Q: The target is a DUF4442 domain-containing protein from Bacteroidota, and the binder is an 88-residue minibinder.

Target sequence: MRVSENLLKWAMRIYPPLFFQRIWVKKFEKGFLGVEVVIRKSIWNRNYNNSIFGGTIFAAADAFYPILFYKIFTNKGYKLRAWSRSLEIKYIKPGFTDLYYIISITDDQIAEAEEILNTVGKYSISHPILIYDKNGINVASVMNEVYMRNLDFMETNNAHSN

Starting binder: HPLSPKEEKALRKYLAKRLLKMLKKYQKVLPKTSAADDAALAVYRAAMKSKSKKTKKNFKAWMAAVKENAKALNLVTRYQRLYDGVTN

A model of the two together, with the target as the first chain:
Amino acid sequence: MRVSENLLKWAMRIYPPLFFQRIWVKKFEKGFLGVEVVIRKSIWNRNYNNSIFGGTIFAAADAFYPILFYKIFTNKGYKLRAWSRSLEIKYIKPGFTDLYYIISITDDQIAEAEEILNTVGKYSISHPILIYDKNGINVASVMNEVYMRNLDFMETNNAHSN
Amino acid sequence: HPLSPKEEKALRKYLAKRLLKMLKKYQKVLPKTSAADDAALAVYRAAMKSKSKKTKKNFKAWMAAVKENAKALNLVTRYQRLYDGVTN
């Protein structure tokens, strides 16, 4: 079943792990080529110093690259698994306001991933995310390693094994 | 068909050359998108400080510049990693 950008946006908004941490999808780009994310500061996600809890920032940064690649490739007809294999985050400044970031996936990235999914069957790639506060200050810097597996390719490889 | 050590070395040199060309291409793009991001941020900050009715519009313009800068940064990061992987 093909889930639209708007439907997935609302599904992610009400999904309890994101909802209770106040992680809000502003929009998915057409074709799932990107996402705009807001971490809304609230009493439910701030620490002793009145800044957004680092664990919430981590959770927000972890969630969306795998979802985007999953939707891009399943919409192209692939059977795919995708998840964050690792995430490195540097907390540069306290998050005293709502926090914002944008993911945008280029055609070059999609083409490279597609080629490797068809020739190797699995692919891991790391992506930077820069997270800003309401005033444009860089609050966190993230490197997110996303793992993808083409499930149809593994079936082809198993035919050679007996 | 496995490559000989000589063939593998030649392929690595060829790939490194191609990857470096792409890396340099996007290294020229990133300062331009970074400057556009800085410019849009400055306009947004000025609108916010003056409590202008354009503040929301200028925030959206800044987010659009952030998006383009994120694309460029992503491509630089990608080609740097691929280049490093081929050159050891």
């Amino acid at each position: 079943m093909r889930v639209s950008e708007n439907l997935l946006k609302w599904a992610m908004r009400i999904y309890p792990p994101l909802f209770f941490q106040r992680i809000w999808v502003k929009k998915f780009e057409k074709g799932f080529l990107g996402v705009e994310v807001v971490i809304r500061k609230s009493i439910w996600n701030r620490n002793y110093n009145n800044s957004i809890f680092g664990g919430t920032i981590f959770a927000a940064a972890d969630a969306f690259y795998p979802i985007l690649f999953y939707k891009i490739f399943t919409n192209k007809g692939y059977k795919l698994r995708a998840w964050s294999r690792s995430l490195e985050i540097k907390y540069i400044k306290p998050g005293f306001t709502d926090l914002y970031y944008i993911i945008s996936i280029t055609d070059d990235q999609i083409a490279e991933a597609e080629e490797i999914l068809n020739t190797v069957g699995k692919y891991s790639i790391s992506h930077p995310i820069l997270i800003y506060d309401k005033n444009g200050i860089n609050v966190a810097s993230v490197m997110n390693e996303v793992y993808m597996r083409n499930l149809d390719f593994m079936e082809t490889n198993n035919a050679h094994s007996n | 068909h496995p490559l000989s050590p000589k063939e593998e070395k030649a392929l690595r040199k060829y790939l490194a050359k191609r990857l470096l060309k792409m890396l340099k291409k996007y290294q020229k793009v990133l300062p331009k998108t970074s400057a556009a991001d800085d410019a849009a941020l400055a306009v947004y900050r000025a609108a916010m400080k003056s409590k202008s009715k354009k503040t929301k519009k200028n925030f959206k313009a800044w987010m659009a510049a952030v998006k383009e800068n994120a694309k460029a940064l992503n491509l630089v990061t990608r080609y740097q990693r691929l280049y490093d992987g081929v050159t050891n």

Where do they meet?

A: The binder's second helix lies across target strands bearing Y100, I102, S104, P128 and Y132, and reaches the helical residues Y65, Q109 and E112. Its first helix meets the target loop from K134 to G136. All structures and outcomes here are computed predictions, untested by experiment. Each trial edits the best binder so far, called the reference.

Q: What does R81M, in the second helix, do?

A: It ranks about level with the start, which remains the reference. Methionine still rests against target S126 but cannot make arginine's hydrogen bond to that residue's backbone, suggesting the bond is dispensable.

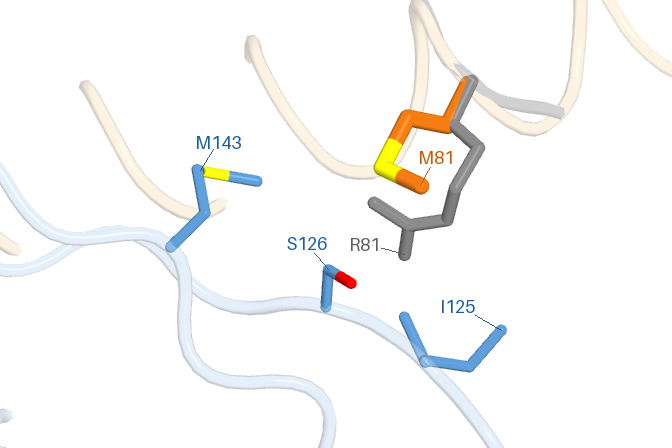
R81M beside target I125, S126 and M143, with the old side chain gray, the new one orange and target residues blue. Dashes in these pictures mark polar contacts in a single prediction; the discussion ignores those that don't recur across predictions.

Q: And L75N/G85I, on the same helix?

A: The pair comes out ahead in the prediction and becomes the reference. Asparagine only grazes target T106, where leucine packs, and position 85 has no consistent target contact either way. Replacing glycine may steady the helix, but neither edit is tried alone.

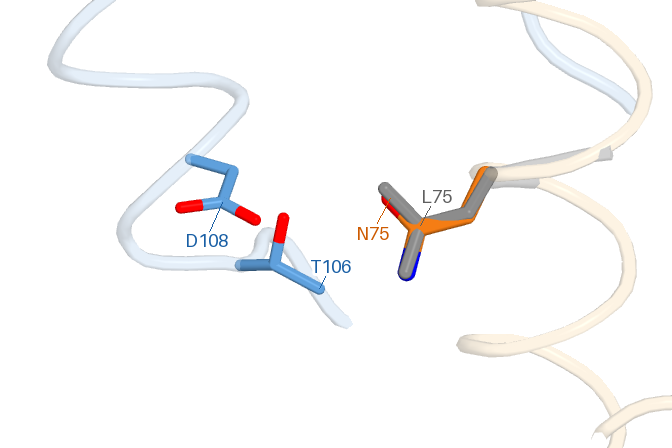
L75N with target T106 and D108.

Q: How about Y44H/K71Y, one edit in each helix?

A: It ranks far worse. In the reference, Y44 hydrogen-bonds to the backbone of target K134, and K71 lies against target S104 and T106. The variant cannot be placed reliably on the target, so its contacts are unknown, and either edit or both could be responsible.

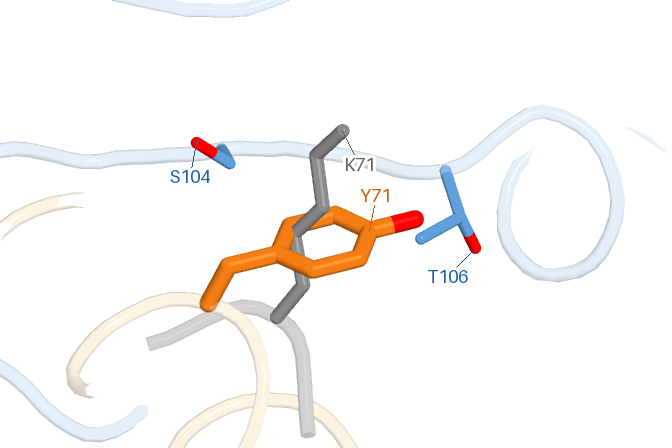
K71Y with target S104 and T106.

Q: What happens with D37Q, in the first helix?

A: This edit is predicted to boost binding and is carried forward. Aspartate hardly reaches target Y132, whereas glutamine hydrogen-bonds to it. The extra methylene probably brings the polar group within range.

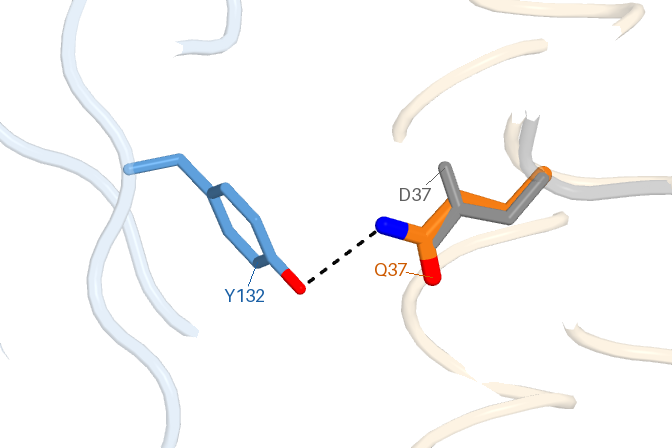
D37Q beside target Y132.

Q: And F59L, in the second helix?

A: That falls far behind in the prediction. Phenylalanine sits against target Y100, and leucine fails to hold that contact. The binder's first helix also loses hydrogen bonds to target D108, K134 and N135, so the aromatic ring may help seat both helices.

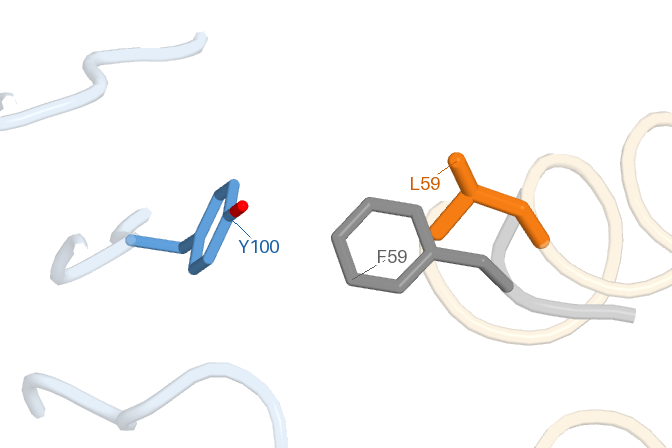
F59L beside target Y100.

Q: What about R78K, farther along that helix?

A: The ranking is essentially unchanged, so arginine stays. Both side chains form a salt bridge with target E112 and lie against Q109, while lysine trades target I125 for D108. The two long, positive residues seem interchangeable here.

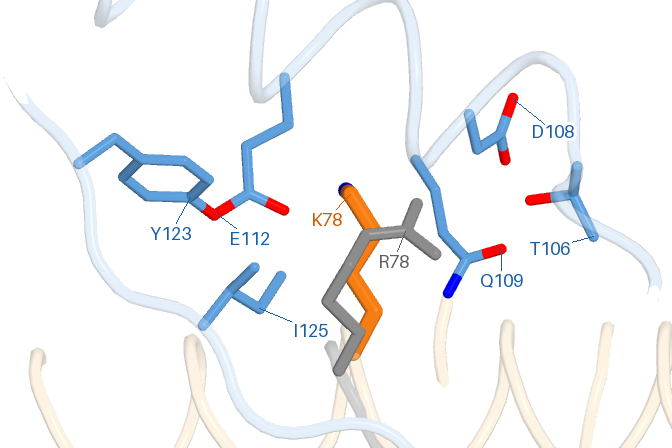
R78K among target D108, Q109, E112 and I125.

Q: How does K71L fare?

A: It ranks worse. Leucine keeps the contact with target S104 but loses T106, and binder R81 and L82 lose touch with target I125. A flexible side chain with a polar tip may suit this serine and threonine surface better than a branched hydrocarbon.

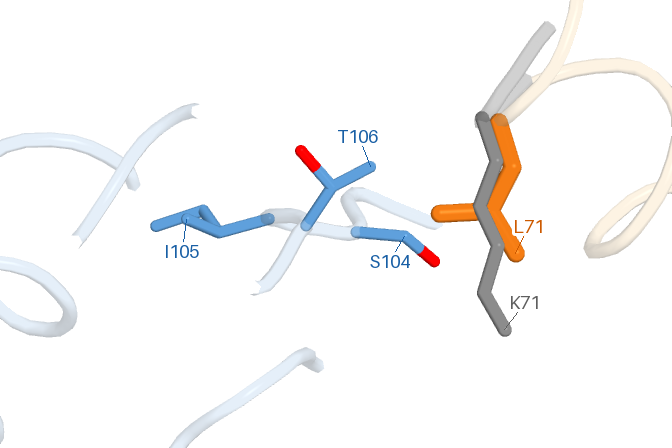
K71L with target S104, I105 and T106.

Q: And K67Y, one turn earlier?

A: It is predicted to diminish binding. Lysine forms a salt bridge with target E29 while leaning on I102. Tyrosine touches both, and target S104 too, but carries no charge. The added packing apparently cannot make up for the lost pairing.

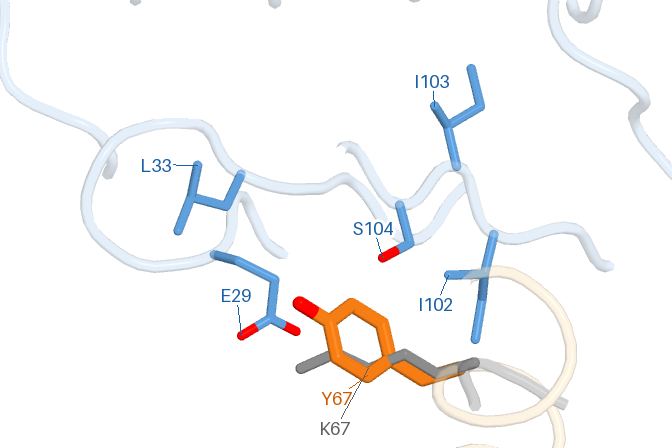
K67Y with target E29, I102 and S104.

Q: What does the neighboring pair L73W/N74Q do?

A: It ranks far below the reference. Tryptophan keeps leucine's contact with target P128 but loses L130. Glutamine retains hydrogen bonds to target Q109 and H127 and gains the S104 backbone, but gives up Y65 and P128. Binder T77 also leaves target P128 and M143. The larger side chains may fit poorly, though their effects cannot be separated.

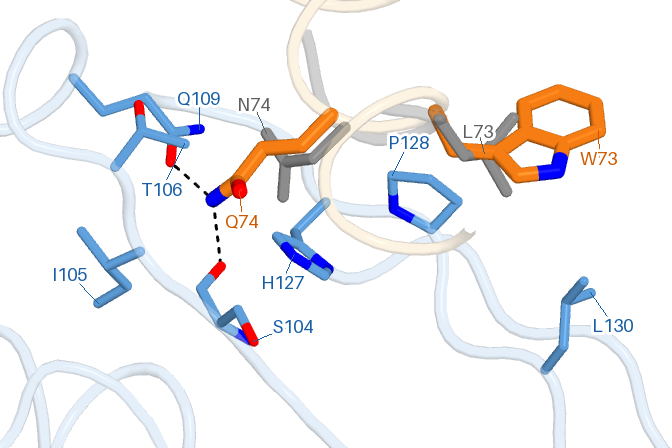
L73W/N74Q with target S104, Q109, H127, P128 and L130.

Q: And A70L, in the middle of the second helix?

A: The prediction puts it far behind. Alanine just brushes target I102, while leucine presses against I103 and P128. Meanwhile, binder N74 loses its hydrogen bond to target Y65, and binder T77 and L82 lose packing. Extra bulk here probably keeps the helix from settling closely.

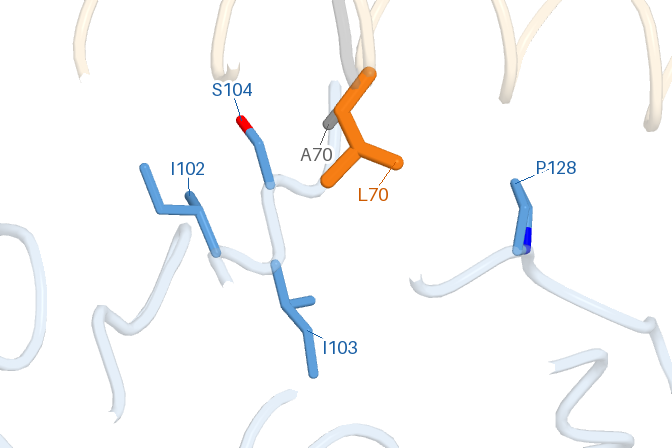
A70L among target I102, I103, S104 and P128.

Q: What about M22K/R81A, spanning both helices?

A: This trial ranks better and sets a new reference. Position 22 shifts from a glancing contact with target D108 to one with E112, and alanine gives up arginine's packing against target I125. Binder Y79 gains a hydrogen bond to target E112, while binder Y26 loses one to target D108. Lysine may suit this acidic patch, but the contacts do not clearly explain the gain, and neither edit is isolated.

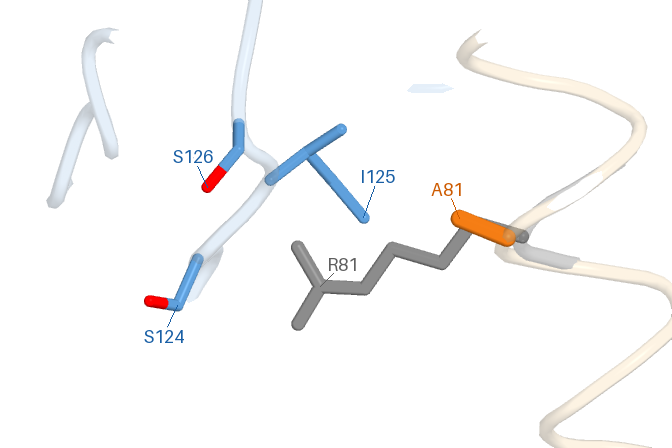
R81A beside target S124, I125 and S126.

Q: How does V66W/N74K do, in the second helix?

A: It is predicted to diminish binding sharply. In the reference, V66 rests on target Y132, and N74 hydrogen-bonds to target Y65, Q109 and H127. No dependable bound arrangement emerges for the variant. Crowding is plausible, since both side chains grow, but there are no new contacts to confirm it.

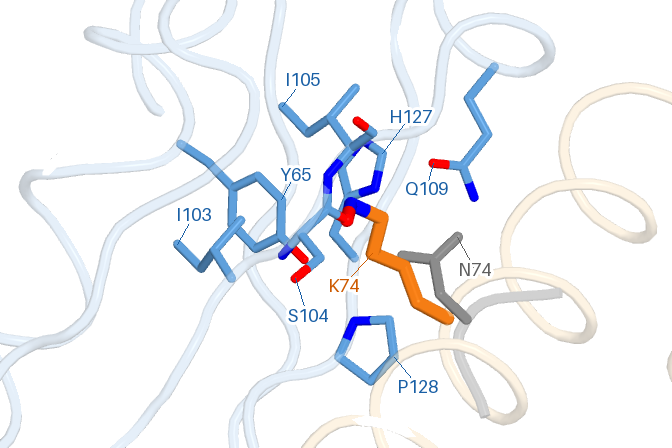
N74K with target Y65, Q109, H127 and P128.

Q: And R78L?

A: Leucine comes out ahead in the prediction and joins the reference. The salt bridge to target E112 disappears, but leucine nestles against target D108, Q109 and E112, and binder Y26 regains its hydrogen bond to target D108. With lysine matching arginine earlier, this suggests that fitting against the carbon portions of these polar residues matters more than pairing charges.

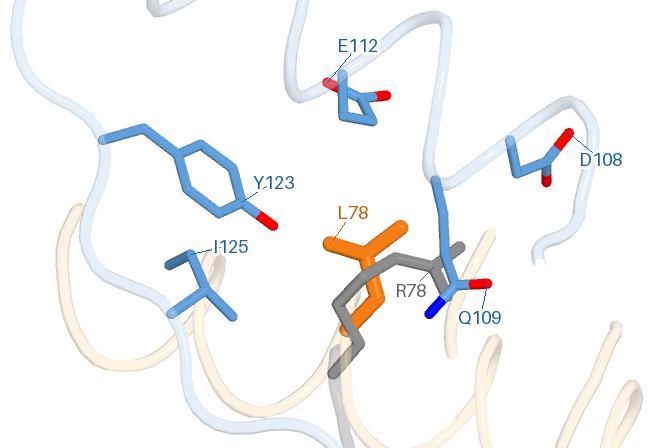
R78L among target D108, Q109, E112 and I125.

Q: What does L41S do, in the first helix?

A: It makes little difference to the ranking, and the reference keeps leucine. Leucine lies against target G136, while serine only skims N135 and G136. Nearby contacts rearrange, with binder Y44 losing its bond to target K134 and binder R45 gaining packing against target N135, so gains and losses may balance.

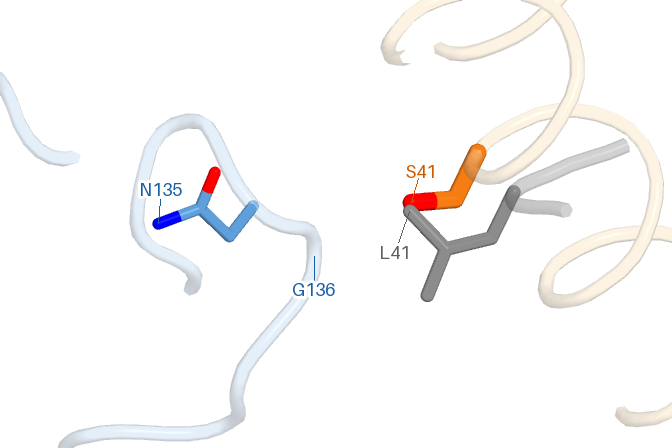
L41S beside target N135 and G136.

Q: And N74R/T77N, in the second helix?

A: Together they rank worse. Arginine keeps the hydrogen bonds to target Y65 and the S104 backbone and adds one to the P128 backbone. N77 stays against target P128 and bonds to the S126 backbone. Elsewhere, packing is lost at target S104 and I125. The contacts leave the decline largely unexplained, but extra hydrogen bonds do not guarantee a better prediction.

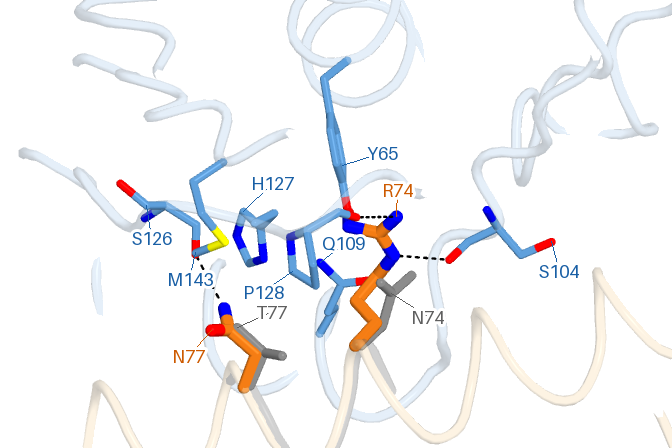
N74R/T77N with target Y65, S104, Q109, S126 and P128.

Q: Which design ranks best overall?

A: The one carrying M22K/D37Q/L75N/R78L/R81A/G85I. It ranks far better than the start, and its interface is predicted with confidence.

Its sequence: HPLSPKEEKALRKYLAKRLLKKLKKYQKVLPKTSAAQDAALAVYRAAMKSKSKKTKKNFKAWMAAVKENAKALNNVTLYQALYDIVTN

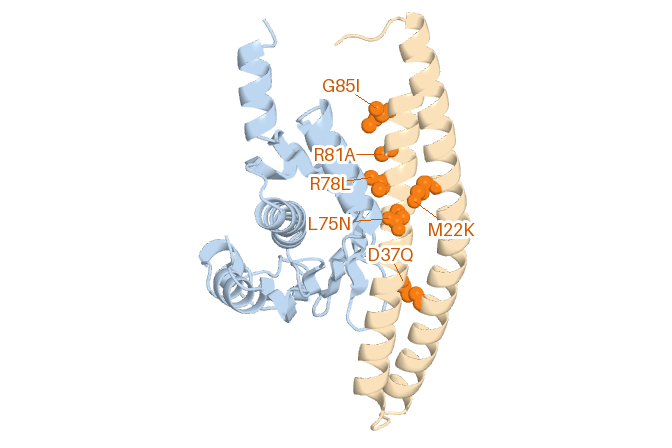
The whole final complex, with the target pale blue, the binder pale orange and side chains that differ from the start as orange spheres.

Q: So what does this target want from a binder?

A: Along the target's strands, the predictions favor a close-fitting helix: aromatic F59 against target Y100, small A70 near target I102, positive K67 opposite target E29, and lysine over leucine at 71. They also favor glutamine at 37, long enough to bond with target Y132, and leucine at 78 against the target helix. In the best model, binder K22, Y26 and Y79 supply polar partners for that helix's acidic D108 and E112.

Binder Y44, V66, L73, N74 and T77 look worth keeping, though they are only changed in pairs. Every trial that lengthens N74 ranks lower. Positions 41 and 81 appear more tolerant. The changes to avoid, by these predictions, are removing the ring at 59, trading the charge at 67 for an aromatic, and adding bulk at or around 70, even when it brings new contacts.